Target: molybdopterin synthase sulfur carrier subunit from Bacillota, possibly a single domain of it: MMRVTVRVMGNLIGIIGCNSFVIKLDKNATIHDLLKKISELHGEKFKKEVLNQEGKGLAPRYKILINGKNIKTMDYFDTVLENGQTIHIMPPVAGG

Starting antibody Fv, with heavy chain (HC) and light chain (LC) each numbered sequentially: VH: EVQLVESGGGLVQPGGSLRLSCAASGFDFDFLSMHWVRQAPGKGLEWVGALYGLGFPVYNSNLKSRFTISRDTSKNTVYLQMNSLRAEDTAVYYCARVEILRKTLWIVYWGQGTLVTVSS VL: DIQMTQSPSSLSASVGDRVTITCRASESNSKYLSWYQQKPGKAPKLLIYNADNLESGVPSRFSGSGSGTDFTLTISSLQPEDFATYYCKQKKDLIETFGQGTKVEIK

Predicted starting complex, target first:
């Protein structure tokens, strides 16, 4: 088991009930596994906020960062997570 | 035990369409990216595109307008839809899958390929 | 998109020779560089990942080096089974690009 810290902003704070939390994941868990686990904990409201209508990507202008680096510079949803990382799920903001 | 089997190749006229299939087994289909790579006869490898988790597609910029990658998770199958085919699309089309090596993903598993010939 | 320039395009060598193949990326991004071997009629085989890590089952005569934009595949003592075409591959921003290939032929 490994642990990552998830930080959220904007509407996600209301959906999740906090701005930061720790999630336990299996070895070699990916961003996809993280999103699935958060969705299991927080239901369809999380999915509707973070995913696009098809559920095949992020909602427009949402970003996910691992230790400050955009997952698009890595393996996107298949990026493997490591113990102690901080994951930011960033809502739409100007200045991309 | 990882197996990737392409099918759907054949002869098609210029301007036509064809859908290739890649049947996958021996791993969790939804977990890691699946790729299409092609090779024209006597030529080098050319990456066509990939599906990442959630079904997110990424394409070679030169092919994006004509090719679509999709999947059916209930059948453990990835598809390559090719439209407006041209002679230069003649190639063996490989399906490929990544493996986690030292916390990063790399293409390791390849199918046998399926031949697409675009000719009148 | 990133471009990969491989050289030479072909070479002739004898069994036992040291062979060096280079790959140059149009942009610096060394972390996602890999090398593949392909024999006629077969799918490619991964040799080197992450620029210098040897894949399981690949002989130690193969090695990779480089960073930034310039990368090298070396075969320290060419064997009969090494006559093949070699490709480098880079990934940047989820777009993958192969080099043009280097055909290694028997002299």
């Amino acid at each position: 088991m490994m642990r990552v810290t998830v930080r959220v902003m904007g509407n996600l704070i209301g959906i999740i009930g906090c701005n930061s939390f720790v999630i336990k994941l299996d070895k070699n868990a990916t961003i996809h596994d993280l999103l699935k686990k958060i969705s299991e904990l927080h239901g369809e409201k999380f999915k509707k906020e973070v995913l696009n209508q098809e559920g095949k990507g992020l909602a427009p202008r949402y970003k996910i960062l691992i230790n400050g680096k955009n997952i698009k510079t890595m393996d996107y949803f298949d990026t493997v997570l490591e113990n102690g990382q901080t994951i930011h799920i960033m809502p739409p903001v100007a200045g991309g | 035990e990882v197996q990737l089997v392409e099918s759907g190749g054949g002869l098609v006229q210029p301007g036509g369409s064809l859908r290739l299939s890649c049947a996958a087994s021996g791993f969790d289909f939804d977990f890691l990216s699946m790729h299409w790579v092609r090779q024209a006869p006597g030529k080098g490898l050319e990456w066509v595109g990939a599906l990442y988790g959630l079904g997110f597609p990424v394409y070679n910029s030169n092919l994006k307008s004509r090719f679509t990658i999709s999947r059916d998770t209930s059948k453990n199958t990835v598809y390559l839809q090719m439209n407006s085919l041209r002679a230069e699309d003649t190639a063996v089309y490989y399906c490929a899958r990544v493996e986690i090596l030292r916390k990063t993903l790399w293409i390791v598993y390849w199918g046998q390929g399926t031949l697409v010939t675009v000719s009148s | 998109d990133i471009q990969m320039t491989q050289s030479p395009s072909s070479l002739s060598a004898s069994v036992g020779d040291r062979v060096t193949i280079t790959c140059r990326a149009s942009e610096s991004n060394s972390k996602y560089l890999s090398w593949y071997q392909q024999k006629p009629g077969k799918a490619p085989k991964l040799l080197i990942y992450n620029a210098d890590n040897l894949e399981s089952g690949v002989p130690s005569r193969f090695s990779g080096s480089g960073s930034g934009t310039d990368f090298t595949l070396t075969i320290s003592s060419l064997q009969p089974e090494d006559f093949a075409t070699y490709y480098c591959k880079q990934k940047k921003d989820l777009i993958e690009t192969f080099g043009q290939g280097t055909k290694v032929e028997i002299k």

All structures and outcomes here are computed by a structural model, and however plausible, they have not been checked by experiment.

## Design 1

How do HC L54N and HC T104R together compare with the starting antibody?

Prediction: The score is essentially unchanged, and the start remains the incumbent. In CDR-H2, HC L54 lies against target H32, K56 and F77, whereas asparagine only grazes that area. Either residue at HC 104 merely brushes target D75. New contacts between LC Y32 and target D75 may offset the lost packing.

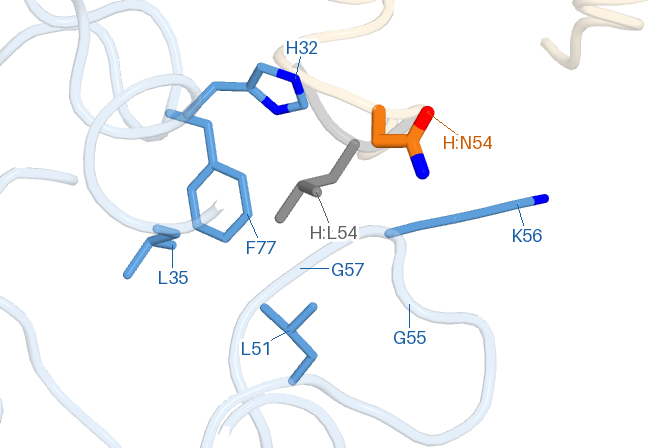
HC L54N near target H32, K56 and F77, with the old side chain gray, the new one orange and target residues blue. Here and below, any dashes link polar atoms that lie close in one sampled model; the description keeps to bonds found in a majority of the models.

## Design 2

What does HC F29R do in CDR-H1?

Prediction: The modelled interaction gets stronger, and this becomes the incumbent. The phenylalanine has no steady contact with the target. Arginine, long and positively charged, forms a salt bridge with target D33 and a hydrogen bond to the backbone of target N28. These links apparently outweigh some lost CDR-H2 packing.

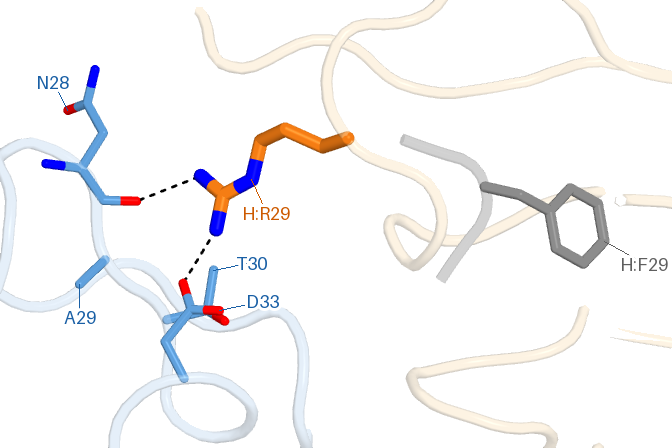
HC F29R near target N28 and D33, with the old binder laid onto the new pose.

## Design 3

How does LC L94F fare in CDR-L3?

Prediction: It is strongly disfavored by the calculation. Leucine rests on target K72, D75 and Y76, and phenylalanine keeps these while adding M74. However, HC Y52 loses target Y76, and LC K91 loses its hydrogen bond to the target M74 backbone. The rigid ring may displace its neighbors, costing more than it adds.

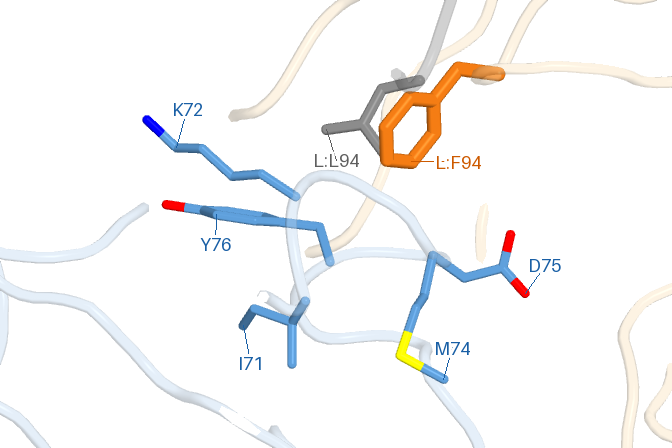
LC L94F among target K72, M74, D75 and Y76.

## Design 4

What follows from HC R29S?

Prediction: The design is inferior by the score. Serine is too short to replace arginine's bonds to target N28 and D33, and makes no lasting contact. Since phenylalanine also trails arginine, the advantage probably comes from reach and charge, beyond simply having a polar residue here.

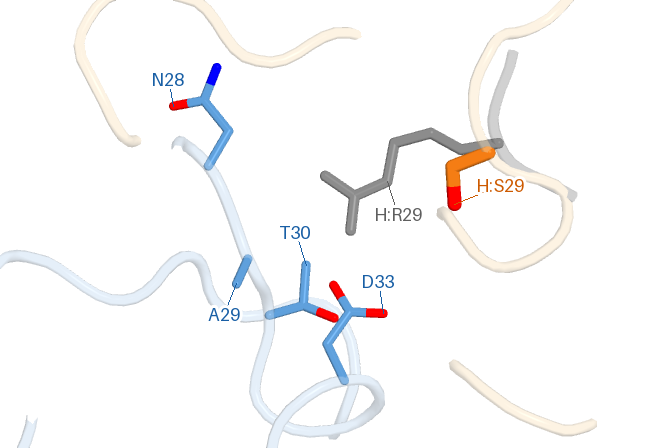
HC R29S near target N28 and D33.

## Design 5

What happens when HC L54H is paired with HC G55V?

Prediction: The modelled interaction gets much weaker. Histidine touches target H32 just as leucine does, and valine packs against target K56, which glycine hardly reaches. These contacts do not explain the drop. A branched residue might strain the loop at HC 55, but neither substitution is tested alone.

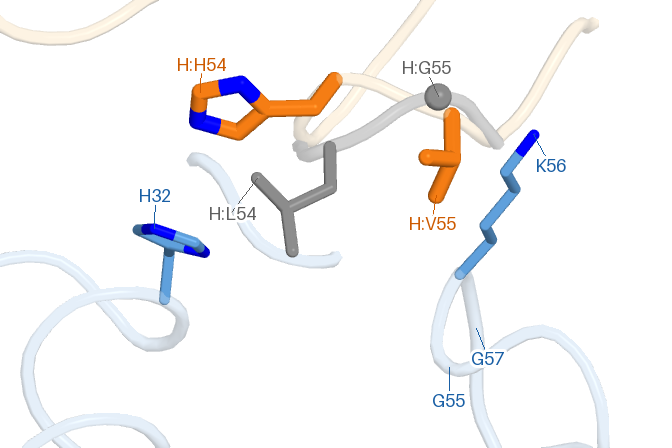
HC L54H and HC G55V beside target H32, G55, K56 and G57.

## Design 6

How does HC L32D combine with LC L94F?

Prediction: The pair is far inferior by the score, and the model cannot place the antibody reliably. In the incumbent, HC L32 lies against target D78, so an aspartate could bring like charges together. Yet LC L94F is already very costly alone, leaving the effect of HC L32D unknown.

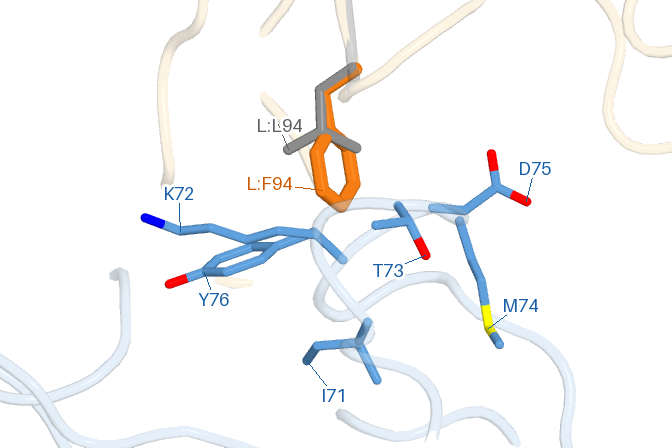
LC L94F near target K72, D75 and Y76, with the variant laid onto the earlier design's pose.

## Design 7

What is the effect of HC Y52H in CDR-H2?

Prediction: The calculation has no real preference, so the incumbent stays. Tyrosine spreads across target D75, Y76 and D78, while the smaller histidine hydrogen-bonds to D78. HC L54 and HC F56 regain packing on target F77 as a few other contacts lapse, which looks like an even trade.

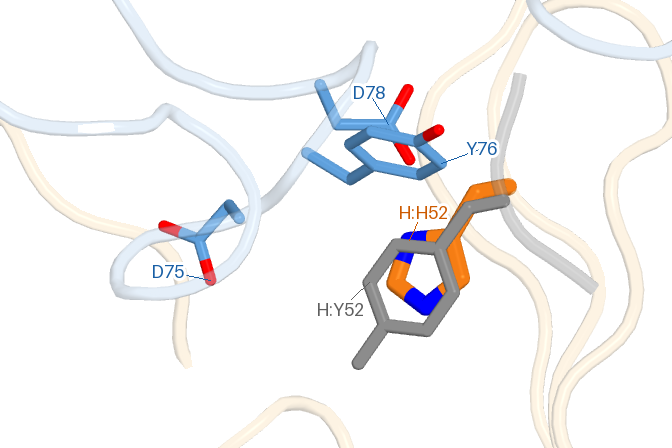
HC Y52H beside target D75, Y76 and D78.

## Design 8

How does HC F31M in CDR-H1 compare with the incumbent?

Prediction: The two are about level by the score, and the substitution is not kept. Phenylalanine and methionine both lean on target H32. A flexible nonpolar chain seems to serve this contact as well as a ring.

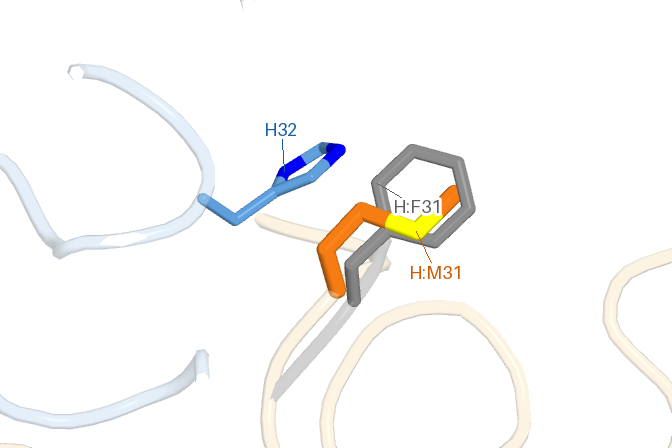
HC F31M next to target H32.

## Design 9

What does HC G55Y do on its own?

Prediction: The calculation disfavors it by a wide margin. Tyrosine packs on target K56, which glycine only skims, but HC Y52 loses target D75 and LC K91 loses its bond to the target M74 backbone. A bulky ring in this loop may disturb how the rest of the antibody sits.

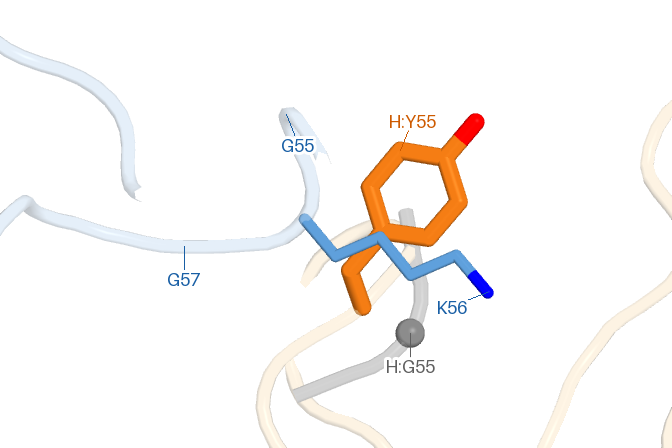
HC G55Y near target G55, K56 and G57.

## Design 10

What comes of HC L105H together with LC D93H?

Prediction: The modelled interaction weakens sharply. In CDR-H3, histidine keeps leucine's packing on target D75 and D78 and adds hydrogen bonds involving backbone atoms. LC H93 settles against target T73, which the aspartate scarcely meets. Although LC K91 loses its bond to target M74, the contacts mostly increase and give no clear reason for the result.

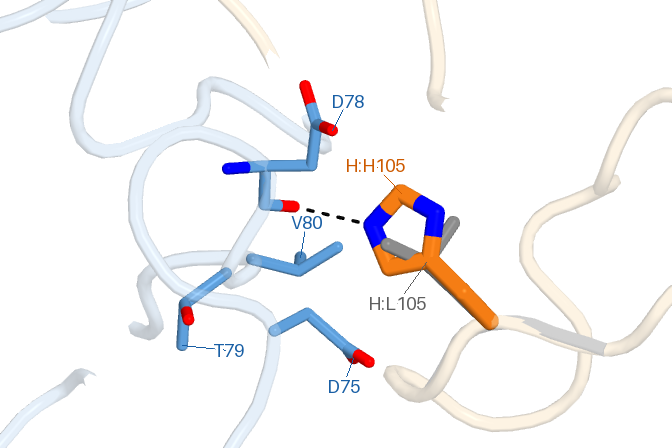
HC L105H beside target D75, D78, T79 and V80.

## Design 11

How does HC G55D fare?

Prediction: It is favored by the calculation and joins HC F29R in the incumbent. Aspartate packs against target K56, HC L54 and HC F56 regain target F77, and HC L105 gains a backbone hydrogen bond to target D75. Valine and tyrosine also reach that lysine, so contact alone is insufficient. A compact, negative side chain plausibly suits it better, though no salt bridge is modelled.

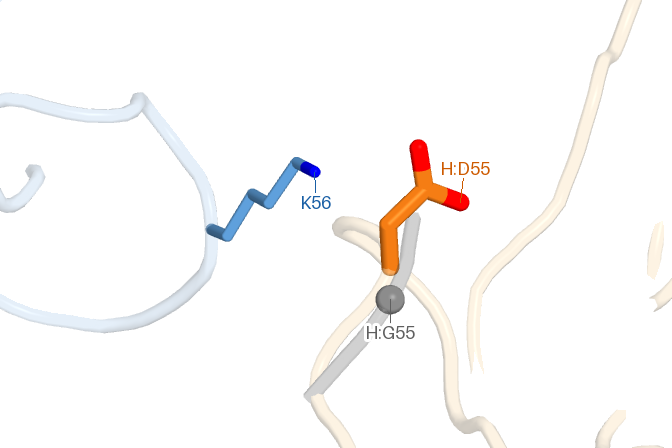
HC G55D next to target K56.

## Design 12

What does LC Y32T change in CDR-L1?

Prediction: The modelled interaction gets weaker. Tyrosine rests on target M74, a helix residue whose nonpolar side chain suits an aromatic partner. Threonine finds no steady contact, probably for lack of reach, and the bond from LC K91 to the target M74 backbone also disappears.

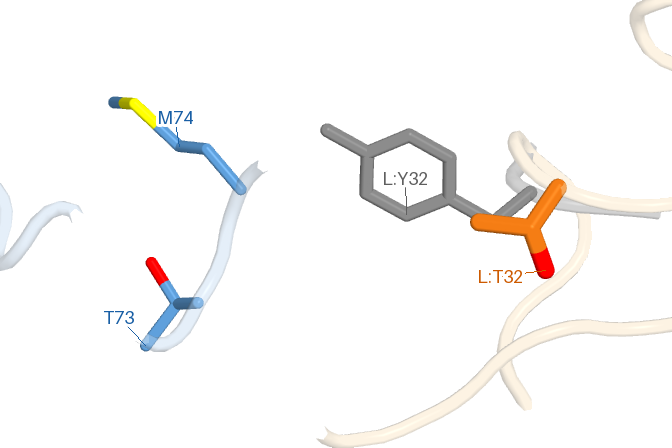
LC Y32T near target T73 and M74.

## Design 13

How do HC L54Y and HC F56H perform together?

Prediction: The score marks this design as greatly inferior. Both original residues pack on target F77, and neither replacement does. Tyrosine retains only target H32, while histidine keeps target G57 and Y76. HC G53 also loses its backbone bond to target D78. More polar rings may suit this hydrophobic patch poorly, though the two effects cannot be separated.

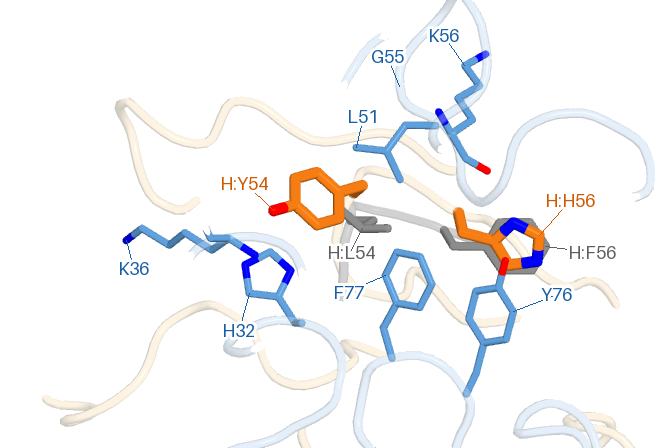
HC L54Y and HC F56H near target H32, Y76 and F77.

## Design 14

What results from LC Y32I with LC L94Q?

Prediction: The calculation disfavors the pair. Isoleucine, like threonine before it, loses the contact with target M74. Glutamine exchanges leucine's packing on target K72, D75 and Y76 for packing on T73 and M74 and hydrogen bonds to the target backbone. Losing the tyrosine could account for the decline, so glutamine's own effect is uncertain.

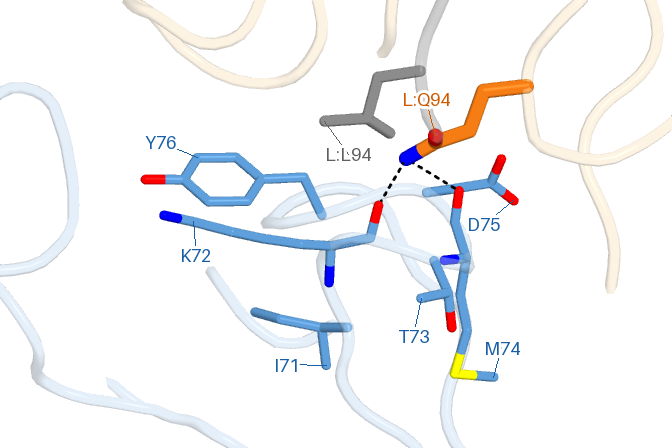
LC L94Q among target K72, T73, M74, D75 and Y76.

## Design 15

What does HC F31Y do?

Prediction: The modelled interaction becomes far weaker. In this incumbent, phenylalanine only brushes target D78. Tyrosine hydrogen-bonds to target T30 and D33 and packs on T30 and H32. Meanwhile HC Y52 and HC G53 lose target D78, and HC D55 nears the like-charged target E54. Satisfying the new hydroxyl, which methionine also lacks, may pull CDR-H2 out of position.

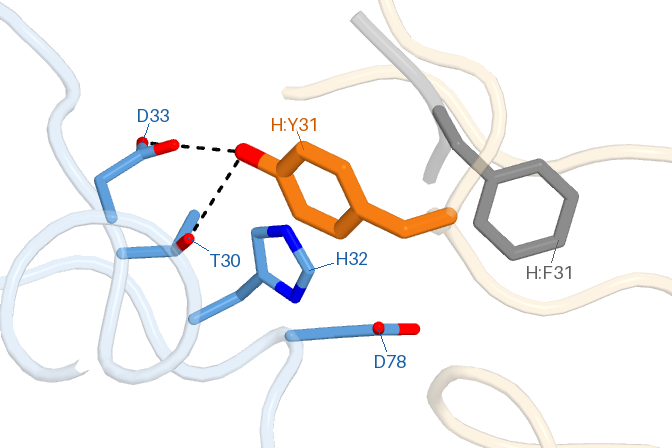
HC F31Y near target T30, H32, D33 and D78.

## Design 16

How does the combination of HC G53A and HC L105V compare?

Prediction: It is superior by the score, and both substitutions enter the incumbent. Alanine gives up glycine's backbone bond to target D78 but packs on target H32 and F77. Valine keeps leucine's packing on target D75 and D78 without the backbone bond. HC S33 gains a hydrogen bond to target D78, and HC L54 a backbone bond to target G57. A snugger fit is plausible, but the credit belongs to the pair.

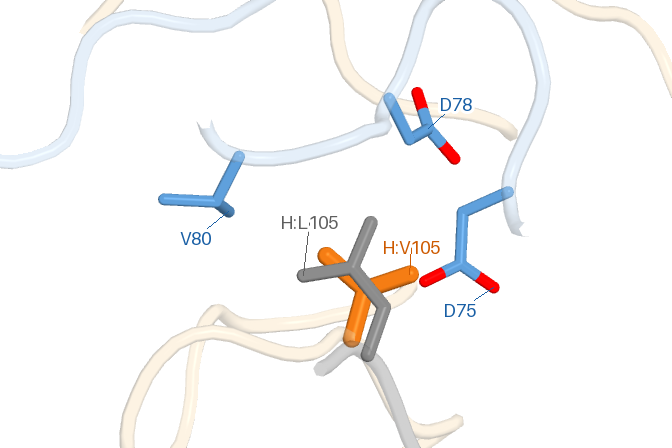
HC L105V beside target D75, D78 and V80.

## Design 17

What follows from HC D30S in CDR-H1?

Prediction: The modelled interaction holds about steady, and the incumbent is retained. Aspartate forms a salt bridge with target K36, whereas serine hydrogen-bonds to target D33 on the same helix. One polar link apparently stands in for the other.

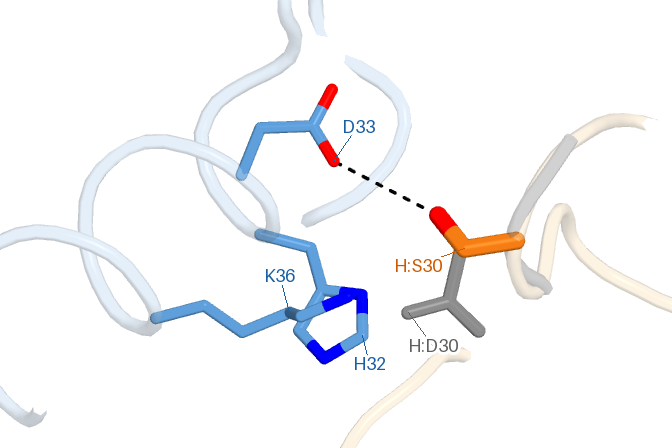
HC D30S near target H32, D33 and K36.

## Design 18

What happens with HC V105Y and LC Y32W?

Prediction: The pair is heavily disfavored by the calculation. Unlike valine, HC Y105 misses target D78 and lies on M74, D75 and T79. LC W32 touches target T73, giving up tyrosine's packing on M74 and hydrogen bond to D75. HC D30 loses its salt bridge and HC S33 its backbone bond to target D78. The larger rings together seem to shift the pose.

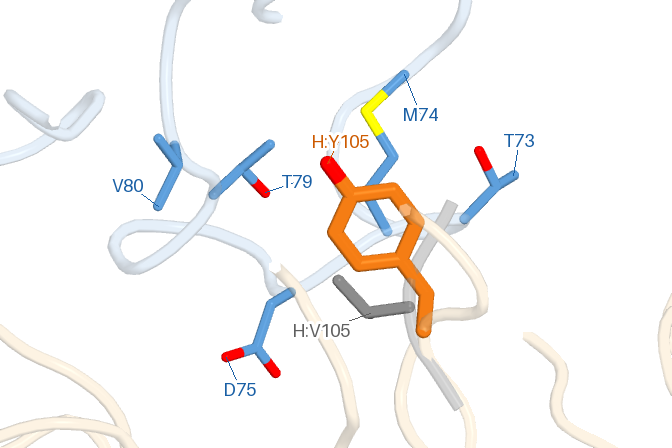
HC V105Y near target M74, D75 and T79, with the old binder laid onto the new pose.

## What the predictions favor

The best overall is design 16, which carries HC F29R, G53A, G55D and L105V. It is far superior to the start by the score, and its interface is modelled with confidence.

Final sequence: VH: EVQLVESGGGLVQPGGSLRLSCAASGFDRDFLSMHWVRQAPGKGLEWVGALYALDFPVYNSNLKSRFTISRDTSKNTVYLQMNSLRAEDTAVYYCARVEILRKTVWIVYWGQGTLVTVSS VL: DIQMTQSPSSLSASVGDRVTITCRASESNSKYLSWYQQKPGKAPKLLIYNADNLESGVPSRFSGSGSGTDFTLTISSLQPEDFATYYCKQKKDLIETFGQGTKVEIK

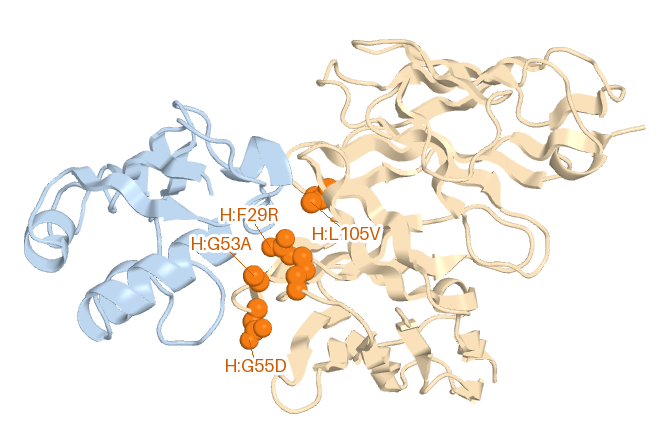
The whole final complex, with the target pale blue, the binder pale orange and side chains that differ from the start as orange spheres.

The predicted interface centers on target M74 through D78. Target D75 takes a salt bridge from LC K91 and a hydrogen bond from LC Y32, while target D78 takes hydrogen bonds from HC S33 and packing from HC L32, Y52 and V105. The predictions favor tyrosine at LC 32, covering target M74, and moderately sized aliphatic residues at LC 94 and HC 105. Nonpolar HC A53, L54 and F56 cover target F77, although asparagine at HC 54 is tolerated in one pairing, and histidine can replace HC Y52.

Around this center, the calculation favors arginine at HC 29 to reach target N28 and D33, and aspartate at HC 55 near target K56, though that contact is not a steady one in the final model. HC 30 accepts aspartate or serine, and HC 31 phenylalanine or methionine. HC I100 adds packing on target N28 and V80 but is never varied.

The substitutions to avoid, by these predictions, are phenylalanine at LC 94, tyrosine at HC 31 or HC 55, and a short side chain at LC 32. Rings at HC 54 and HC 105 are also suspect, though tested only in pairs. Several disfavored designs gain contacts locally while losing them elsewhere, so the calculation appears to reward additions that leave the fit around target M74 through D78 largely intact.